Student: What surface of the target, a PPC domain-containing protein from Desulfovibrionaceae, does this antibody Fv cover?

The target: MIVSEGRLGRVFVLRLGDGDRLPDAIEDFARTRGVEAALVAALGGLENGRLVTGPEDGRTMPPTAMLTAIDAVHEAAAVGTLFPGPDGTPRLHMHAALGRKGETKTGCVRPGLDVWKIFEVVVIEITGTDLARAKDPETGFELLGRKHG

The starting heavy and light chains: VH: DVQLQESGPSLVKPSQTLSLTCSVTGDLDLVPGLSWIRKFPGNRLEYMGYVFDAERLKYNPSLKSRISITRDTSKNQYYLDLNSVTTEDTATYYCANILLDYWGQGTLVTVSA VL: DIVLTQSPATLSVTPGNSVSLSCRASQSVDNYFHWYQQKSHESPRLLIKYASTRVSGIPSRFRGRGRGTRFRLSINSVETEDFGMYFCQQFSYFPLTFGGGTKLEIK

The two are predicted to dock like this:
């Protein structure tokens, strides 16, 4: 277990619309406002793009991602975290549940997921933590850990 | 709808401090922080660093011992100081927003005896 | 620092023809990658963000592709206004770094 105690910072409410894409729009916002770490909660319409819906085989390293296409409008609820990448660029790690016709696809948001009409985003800044994402030598993943800087 | 404008001396002598100002007008919400970039003769661009405030700033390690980037929020101005310059610091200096999609016009600074 | 290597250094083209510019990163920058245009005596202008997303107002003849370490900018049917310098830029690792540029000039 790695623990870092922080404090609540600023709170931002964003309305994304047509032409905005995830995760880019939220990461751009974070960079523009100097938000290094945050909790992100969001909901709205999403279409066109892909989710990672798990590893194909949990025993293979590095794991091969299963990609599920999103090719129609879905109702979405999402939760994510922002933390600095290796050299301080805020990176969004977000999982979303996308509902359509009574079925739900859940997975990790990948670049190119389009906002449909409206996507409401709340960004709750976290200050005073010493956490960042760093590449793990064994898995190759960018895991949340202590800063080395 | 924001304008960035660099100002300062066009000629600086070796070993002196190069000091530039970036003035921000228009929609200040588009520039809550600022970057400095320079372009050397021969078209090489170098990112120098950024500032939001005294607590949130970062400098290119190649310049860390010589560079200071500050702001005066009451004047909507940002400042670049580069100490102990040499002729190798001759470049066009730009200020830009954090996302690097709004740039000033640039100002050429020549370092020469 | 991440080194971005642009090729070719110079591209001579007749207007109406199509071109492709390359940029290679010394290590993966995922899609944290931009393309800029700079004409003589002007500031850099952002063309393509996140490797493939055109900035508002950029003509559709500009297309970006790539991820990781290999990136390309294509210009279909080059127009006379397109001549100038093109720079790639990564923002995955600090400090942000730029490629050495490709000069697009009239043949």
């Amino acid at each position: 277990m790695i623990v870092s105690e922080g404090r609540l910072g600023r709170v931002f409410v964003l309305r994304l619309g047509d032409g905005d894409r995830l995760p880019d729009a939220i990461e751009d916002f974070a960079r523009t406002r100097g938000v290094e770490a945050a909790l992100v909660a969001a909901l709205g319409g999403l279409e066109n793009g892909r989710l990672v819906t798990g590893p194909e085989d949990g025993r293979t390293m590095p794991p091969t991602a299963m990609l599920t296409a999103i090719d129609a409008v879905h109702e979405a609820a999402a939760v994510g975290t922002l933390f600095p990448g290796p050299d301080g660029t805020p990176r969004l790690h977000m999982h979303a549940a996308l509902g359509r016709k009574g079925e739900t696809k859940t997975g990790c948001v990948r670049p190119g997921l389009d906002v449909w009409k409206i996507f409401e985003v709340v960004v709750i800044e976290i200050t005073g933590t010493d956490l960042a994402r760093a590449k793990d030598p064994e898995t190759g993943f960018e895991l949340l850990g202590r800063k080395h800087g | 709808d924001v304008q960035l404008q660099e100002s300062g001396p066009s000629l600086v002598k070796p070993s002196q401090t190069l000091s530039l100002t970036c003035s921000v007008t228009g929609d200040l919400d588009l520039v809550p922080g600022l970057s400095w970039i320079r372009k050397f003769p021969g078209n090489r661009l170098e990112y120098m660093g950024y500032v939001f405030d005294a607590e949130r700033l970062k400098y290119n390690p190649s310049l860390k011992s010589r560079i200071s980037i500050t702001r005066d929020t009451s004047k909507n101005q940002y400042y670049l100081d580069l100490n102990s310059v040499t002729t190798e610091d001759t470049a066009t200096y730009y200020c830009a927003n954090i996302l690097l999609d709004y740039w000033g016009q640039g100002t050429l600074v020549t370092v020469s005896a | 620092d991440i080194v971005l290597t642009q090729s070719p250094a110079t591209l001579s083209v007749t207007p109406g023809n199509s071109v492709s510019l390359s940029c290679r990163a010394s290590q993966s920058v995922d899609n944290y990658f931009h393309w800029y245009q700079q004409k003589s005596h002007e500031s850099p202008r952002l063309l393509i963000k996140y490797a493939s997303t055109r900035v508002s107002g950029i003509p559709s003849r500009f297309r970006g592709r790539g991820r990781g370490t290999r990136f390309r900018l294509s210009i279909n049917s080059v127009e006379t206004e397109d001549f100038g310098m093109y720079f790639c830029q990564q923002f995955s690792y600090f400090p942000l770094t730029f490629g050495g540029g490709t000069k697009l000039e009239i043949k």

Tutor: Mainly a helix running from target Asp24 to Arg33, plus nearby loops and strands bearing Asp87 and Arg91. Numbering is sequential along each chain, and residues marked heavy or light are the antibody's. All structures and binding outcomes here come from computation, not measurement.

Student: Is light Y32M expected to increase affinity?

Tutor: No, a large decrease is expected. Light Tyr32 hydrogen-bonds to target Glu27 and rests against Arg91. Methionine has neither hydroxyl nor ring, which may be why the variant has no reliable pose.

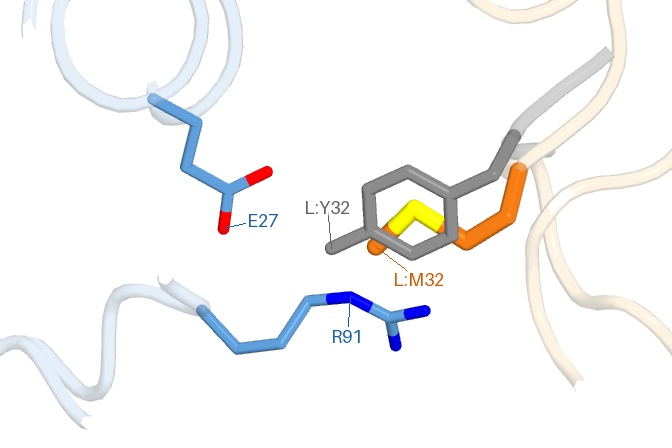
Light Y32M beside target Glu27 and Arg91, with the old side chain gray, the new orange and the target blue. In every panel, a dashed line is a polar contact in that particular model; the text goes by what most predictions agree on, which may be fewer bonds.

Student: Is heavy F52Y/I98W a stronger or weaker binder than the parent sequence?

Tutor: Much weaker, by prediction. Heavy Phe52 lies against target Thr32, Arg33 and Gly34, and heavy Ile98 against Arg31 and Thr32. Both replacements are bulkier and may crowd the helix, but no dependable pose emerges to check.

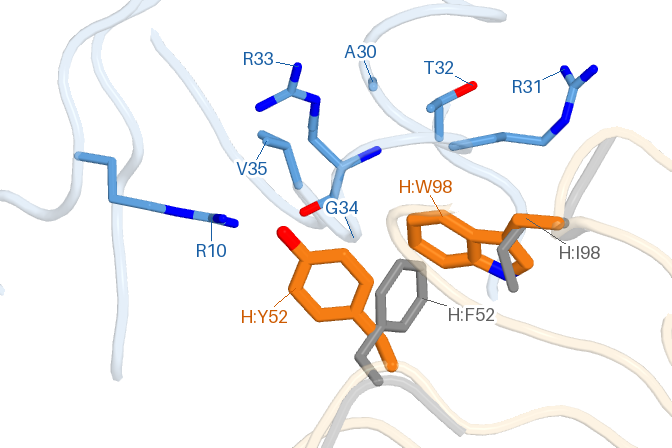
Heavy F52Y/I98W overlaid on the parent's pose, near target Arg31 to Gly34.

Student: Does heavy P32Q with light S92G render the binder less effective?

Tutor: No, it is predicted to be more effective, and becomes the parent sequence. Heavy Gln32 keeps proline's contacts with target Thr32 and Arg33, while light Gly92 hydrogen-bonds to target Arg91 through its backbone, so serine's hydroxyl seems dispensable. Light Asn31 gains target Pro111, though contacts with Asp87 and the Arg33 backbone go. Neither edit can be credited alone.

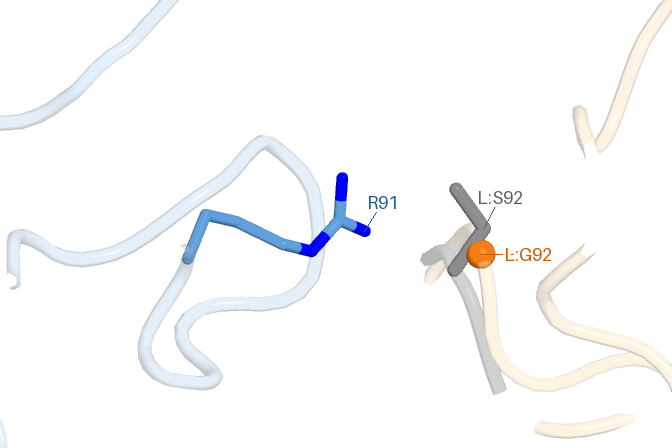
Light S92G beside target Arg91.

Student: Does heavy L99Q make this a weaker binder?

Tutor: Yes, weaker in the model. Heavy Leu99 nestles against target Asp28 and Arg31. Glutamine shifts to Arg31 and Thr32, hydrogen-bonding to the latter, while light Tyr50 loses its bond to Asp28. The new polar contact apparently cannot replace leucine's hydrophobic fit.

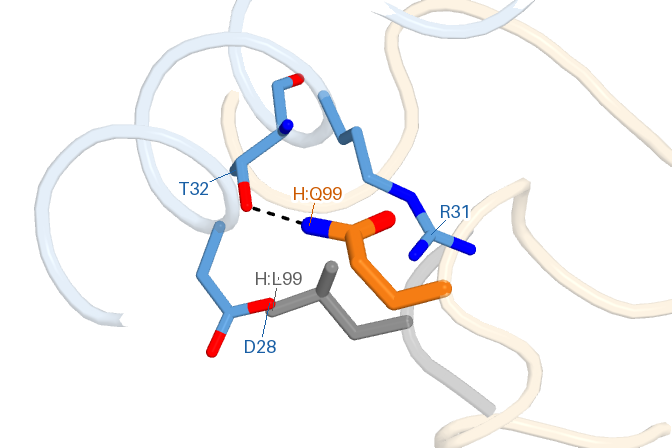
Heavy L99Q among target Asp28, Arg31 and Thr32.

Student: Does heavy F52K with light G92E bind less or more avidly?

Tutor: Far less avidly, the prediction says, with no settled pose. Lysine replaces a ring touching target Gly34 with a positive charge near several arginines. Glutamate could in principle pair with target Arg91, but might disturb light Gly92's backbone bond there. Either could be responsible.

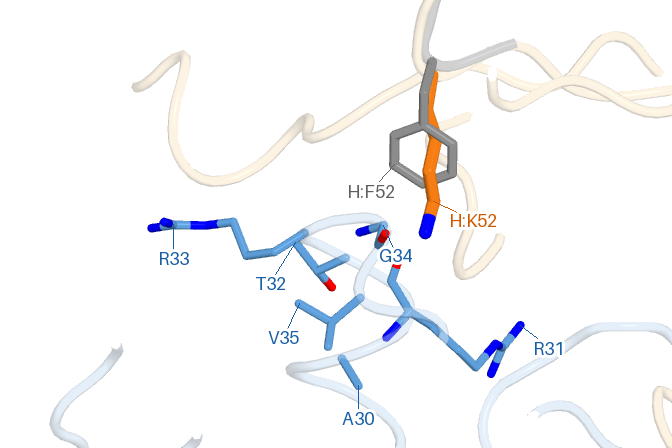
Heavy F52K overlaid on the parent's pose, near target Arg31 to Gly34.

Student: Is light Y50E expected to raise affinity?

Tutor: No, a steep drop is expected, and the binder cannot be placed reliably. Light Tyr50 covers target Asp24 and Asp28 and hydrogen-bonds to Asp28. Glutamate probably brings repulsion to this acidic patch.

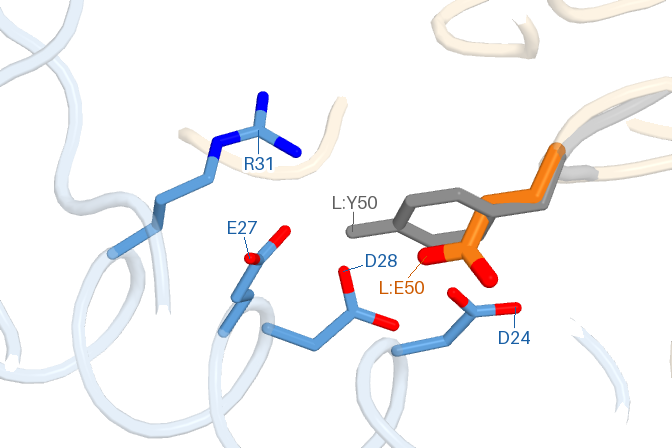
Light Y50E overlaid on the parent's pose, near target Asp24, Glu27, Asp28 and Arg31.

Student: Is heavy D29E stronger or weaker than the parent sequence?

Tutor: Neither; it is predicted to be about on par, and is not kept. Heavy Asp29 only grazes target Thr32, whereas the longer glutamate forms a salt bridge with Arg33. At the interface's edge, water may compete away the benefit.

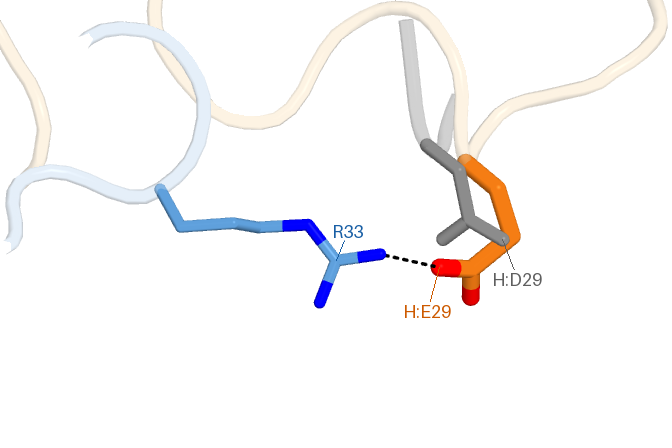
Heavy D29E beside target Arg33.

Student: Does heavy L99K with light F91Y render the binder less effective?

Tutor: Yes, far less in the model, which finds no trustworthy pose. Heavy Leu99 and light Phe91 both press against target Arg31. A charge or an added hydroxyl could spoil that nonpolar packing, but this step cannot separate them.

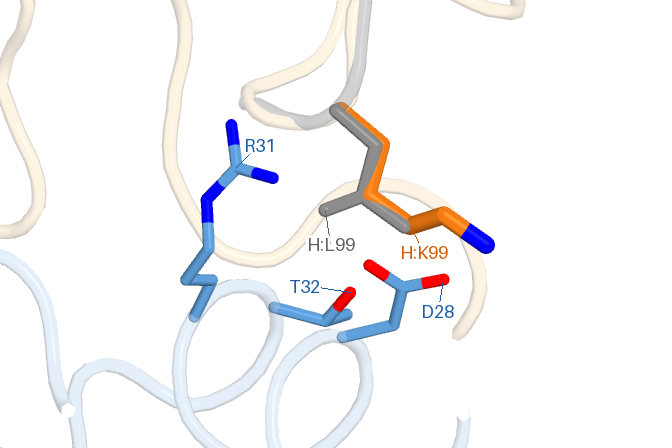
Heavy L99K overlaid on the parent's pose, near target Asp28, Arg31 and Thr32.

Student: Does light L96R weaken binding?

Tutor: No, it is predicted to strengthen it, and joins the parent sequence. Light Leu96 has no consistent target contact, and arginine sits near target Arg31. Like charges ordinarily repel, so the contacts do not explain this gain.

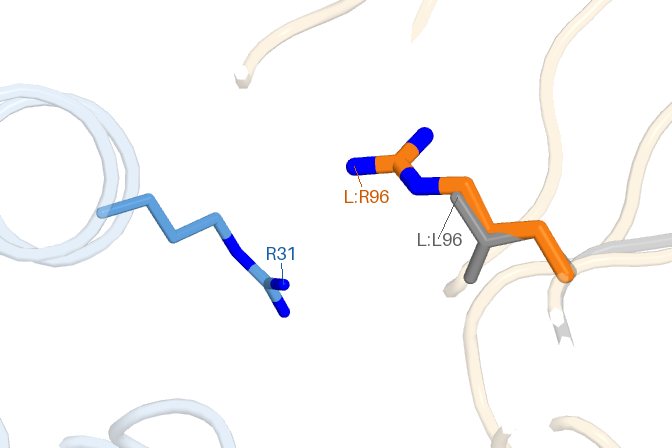
Light L96R beside target Arg31.

Student: Would light F94Q bind less or more avidly?

Tutor: Much less avidly, as computed. Light Phe94 leans on target Asp87; glutamine keeps that contact and adds a hydrogen bond to its backbone. Perhaps the ring's broad surface matters more than the extra bond.

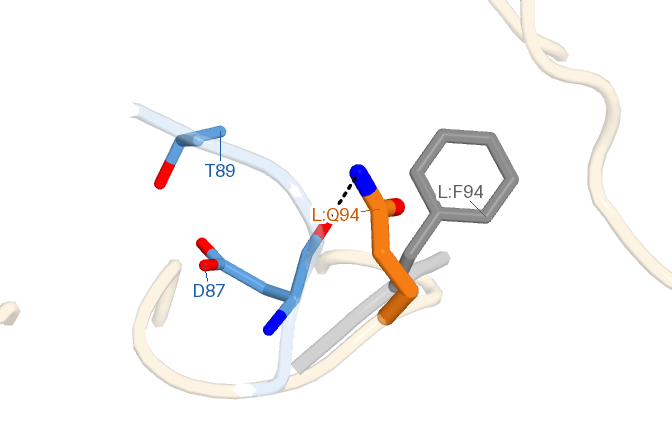
Light F94Q near target Asp87 and Thr89.

Student: Is heavy F52E/R56Y expected to increase affinity?

Tutor: No, a large decrease is expected, with no credible pose. Tyrosine removes heavy Arg56's like charge near target Arg10, but also the side chain bonding to the Gly34 backbone. Glutamate strips the ring from target Thr32 to Gly34. Either loss might suffice.

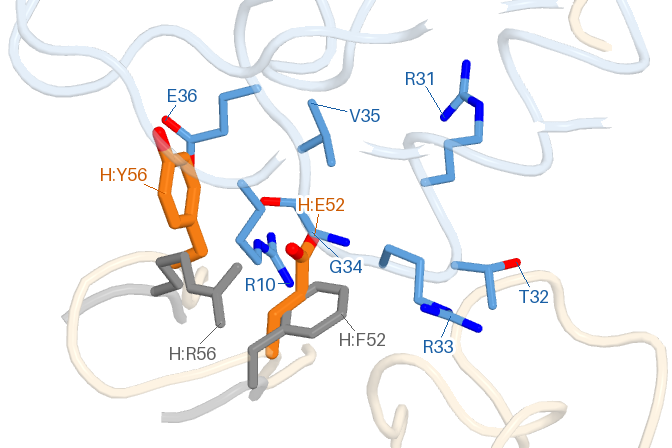
Heavy F52E/R56Y overlaid on the parent's pose, near target Arg10 and Arg31 to Glu36.

Student: Is heavy K58Y stronger or weaker?

Tutor: Far weaker by prediction, and its placement is uncertain. Heavy Lys58 merely brushes target Asp87 and Gly88, too little to explain this. Its charge may complement that acidic loop, or the ring may not fit.

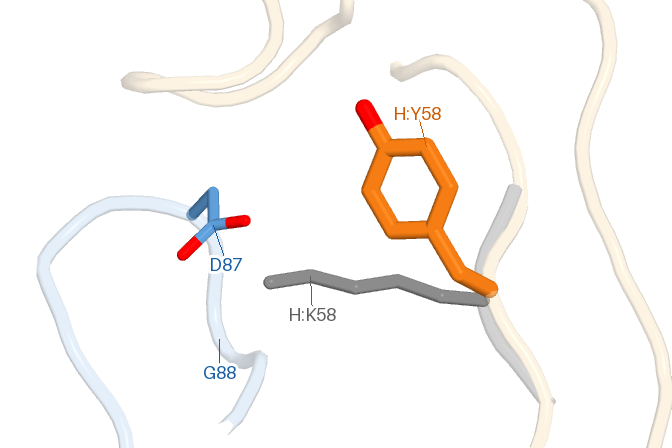
Heavy K58Y overlaid on the parent's pose, near target Asp87 and Gly88.

Student: Does heavy G33L render the binder less effective?

Tutor: No, more effective in the prediction, so the parent sequence takes it on. Glycine skims target Thr32, while leucine lightly touches the whole stretch from Arg31 to Gly34, perhaps filling a gap. Heavy Asp29 gains target Arg33 and heavy Arg56 gains Glu36, while heavy Gln32 and Phe52 give up some helix contact.

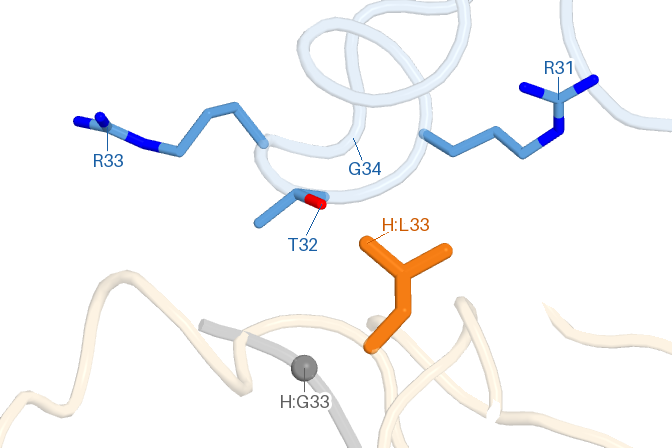
Heavy G33L along target Arg31 to Gly34.

Student: Does light Y50D make a weaker binder?

Tutor: Yes, it is modelled as weaker. Light Tyr50 now hydrogen-bonds to both target Asp28 and Arg31. Aspartate loses both bonds and puts negative charge beside Asp24 and Asp28, echoing the likely trouble with glutamate.

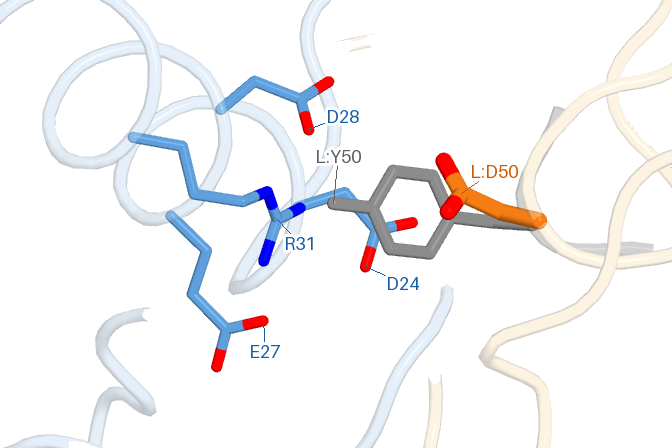
Light Y50D near target Asp24, Glu27, Asp28 and Arg31.

Student: Does heavy I98V with light Y50F bind less or more avidly?

Tutor: Far less avidly, according to the model. Valine still meets target Arg31, and phenylalanine still covers Asp24 and Asp28, but tyrosine's hydrogen bonds vanish. That suggests the hydroxyl matters, although the smaller valine may contribute.

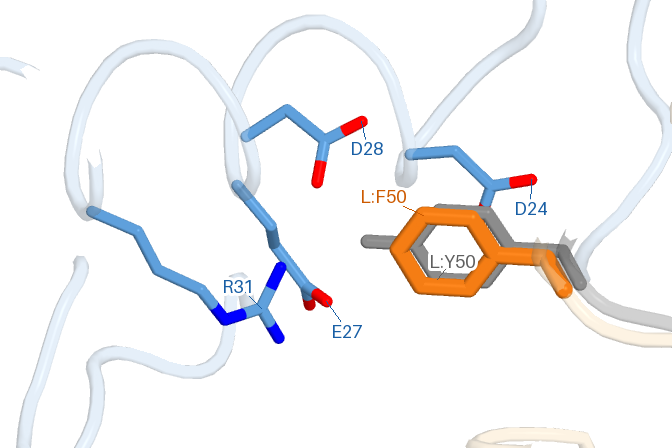
Light Y50F near target Asp24, Glu27, Asp28 and Arg31.

Student: Is heavy L33Q/R56Y expected to improve affinity?

Tutor: No, a sharp fall is expected, and no convincing pose appears. Glutamine puts a polar group where leucine borders the helix, and tyrosine displaces heavy Arg56 from target Gly34 and Glu36. Both steps containing R56Y fare badly, but neither isolates it.

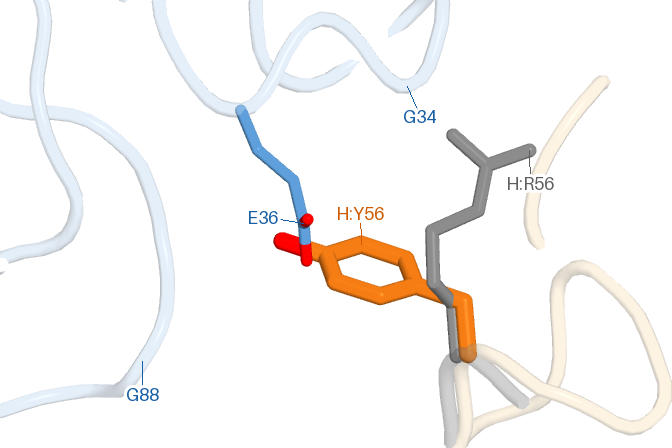
Heavy R56Y overlaid on the parent's pose, near target Gly34, Glu36 and Gly88.

Student: Is heavy L33A stronger or weaker than the parent sequence?

Tutor: Weaker, by prediction. Alanine loses leucine's light touch on the helix. Heavy Phe52 regains target Thr32 and Arg33, but the contacts that arrived with leucine disappear, as does heavy Ile98's with Arg31. Leucine's bulk may help position its neighbors.

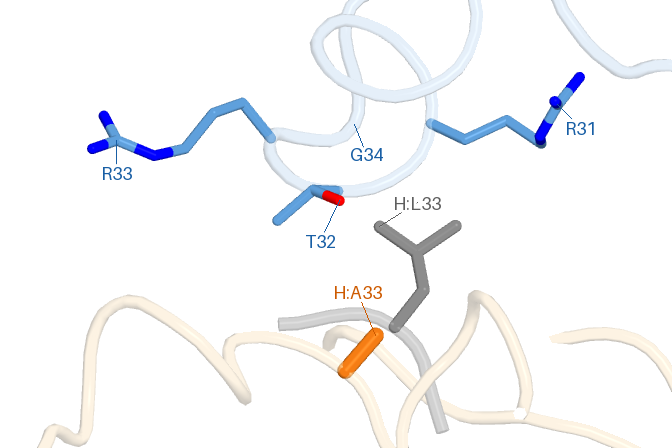
Heavy L33A near target Arg31 to Gly34.

Student: Which design comes out best?

Tutor: The one with heavy P32Q/G33L and light S92G/L96R, predicted to bind far better than the start, with a confidently modelled interface.

Its sequences: VH: DVQLQESGPSLVKPSQTLSLTCSVTGDLDLVQLLSWIRKFPGNRLEYMGYVFDAERLKYNPSLKSRISITRDTSKNQYYLDLNSVTTEDTATYYCANILLDYWGQGTLVTVSA VL: DIVLTQSPATLSVTPGNSVSLSCRASQSVDNYFHWYQQKSHESPRLLIKYASTRVSGIPSRFRGRGRGTRFRLSINSVETEDFGMYFCQQFGYFPRTFGGGTKLEIK

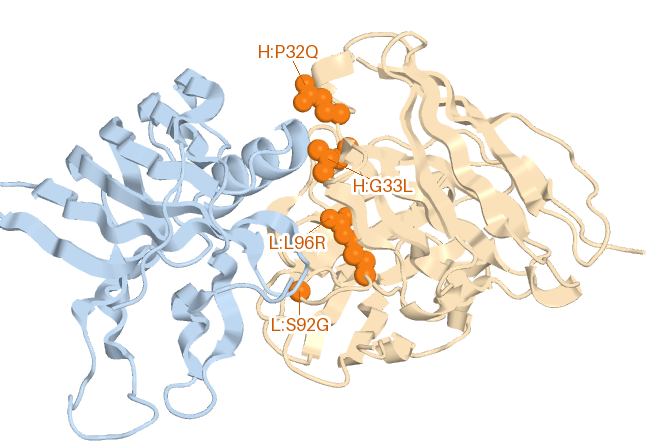
The whole final complex, target pale blue and binder pale orange, with side chains that differ from the start as orange spheres.

Student: What does this target want from a binder?

Tutor: The predictions favor tyrosines on the helix's acidic residues: light Tyr32 at target Glu27, and light Tyr50 at Asp24 and Asp28, supported by light Lys49's salt bridge to Asp28. Around target Arg31 they favor hydrophobic packing from heavy Ile98, heavy Leu99 and light Phe91, plus an unexplained preference for light Arg96. Near the helix's end they favor leucine at heavy 33 over smaller residues, and at target Asp87 the ring of light Phe94. Heavy Gln32 and light Gly92 are supported only as a pair.

They favor leaving heavy Lys58 alone, and also heavy Phe52 and Arg56, though those two change only alongside other edits. They disfavor acids at light 50 and trading nonpolar packing for polar side chains, even when a new hydrogen bond results.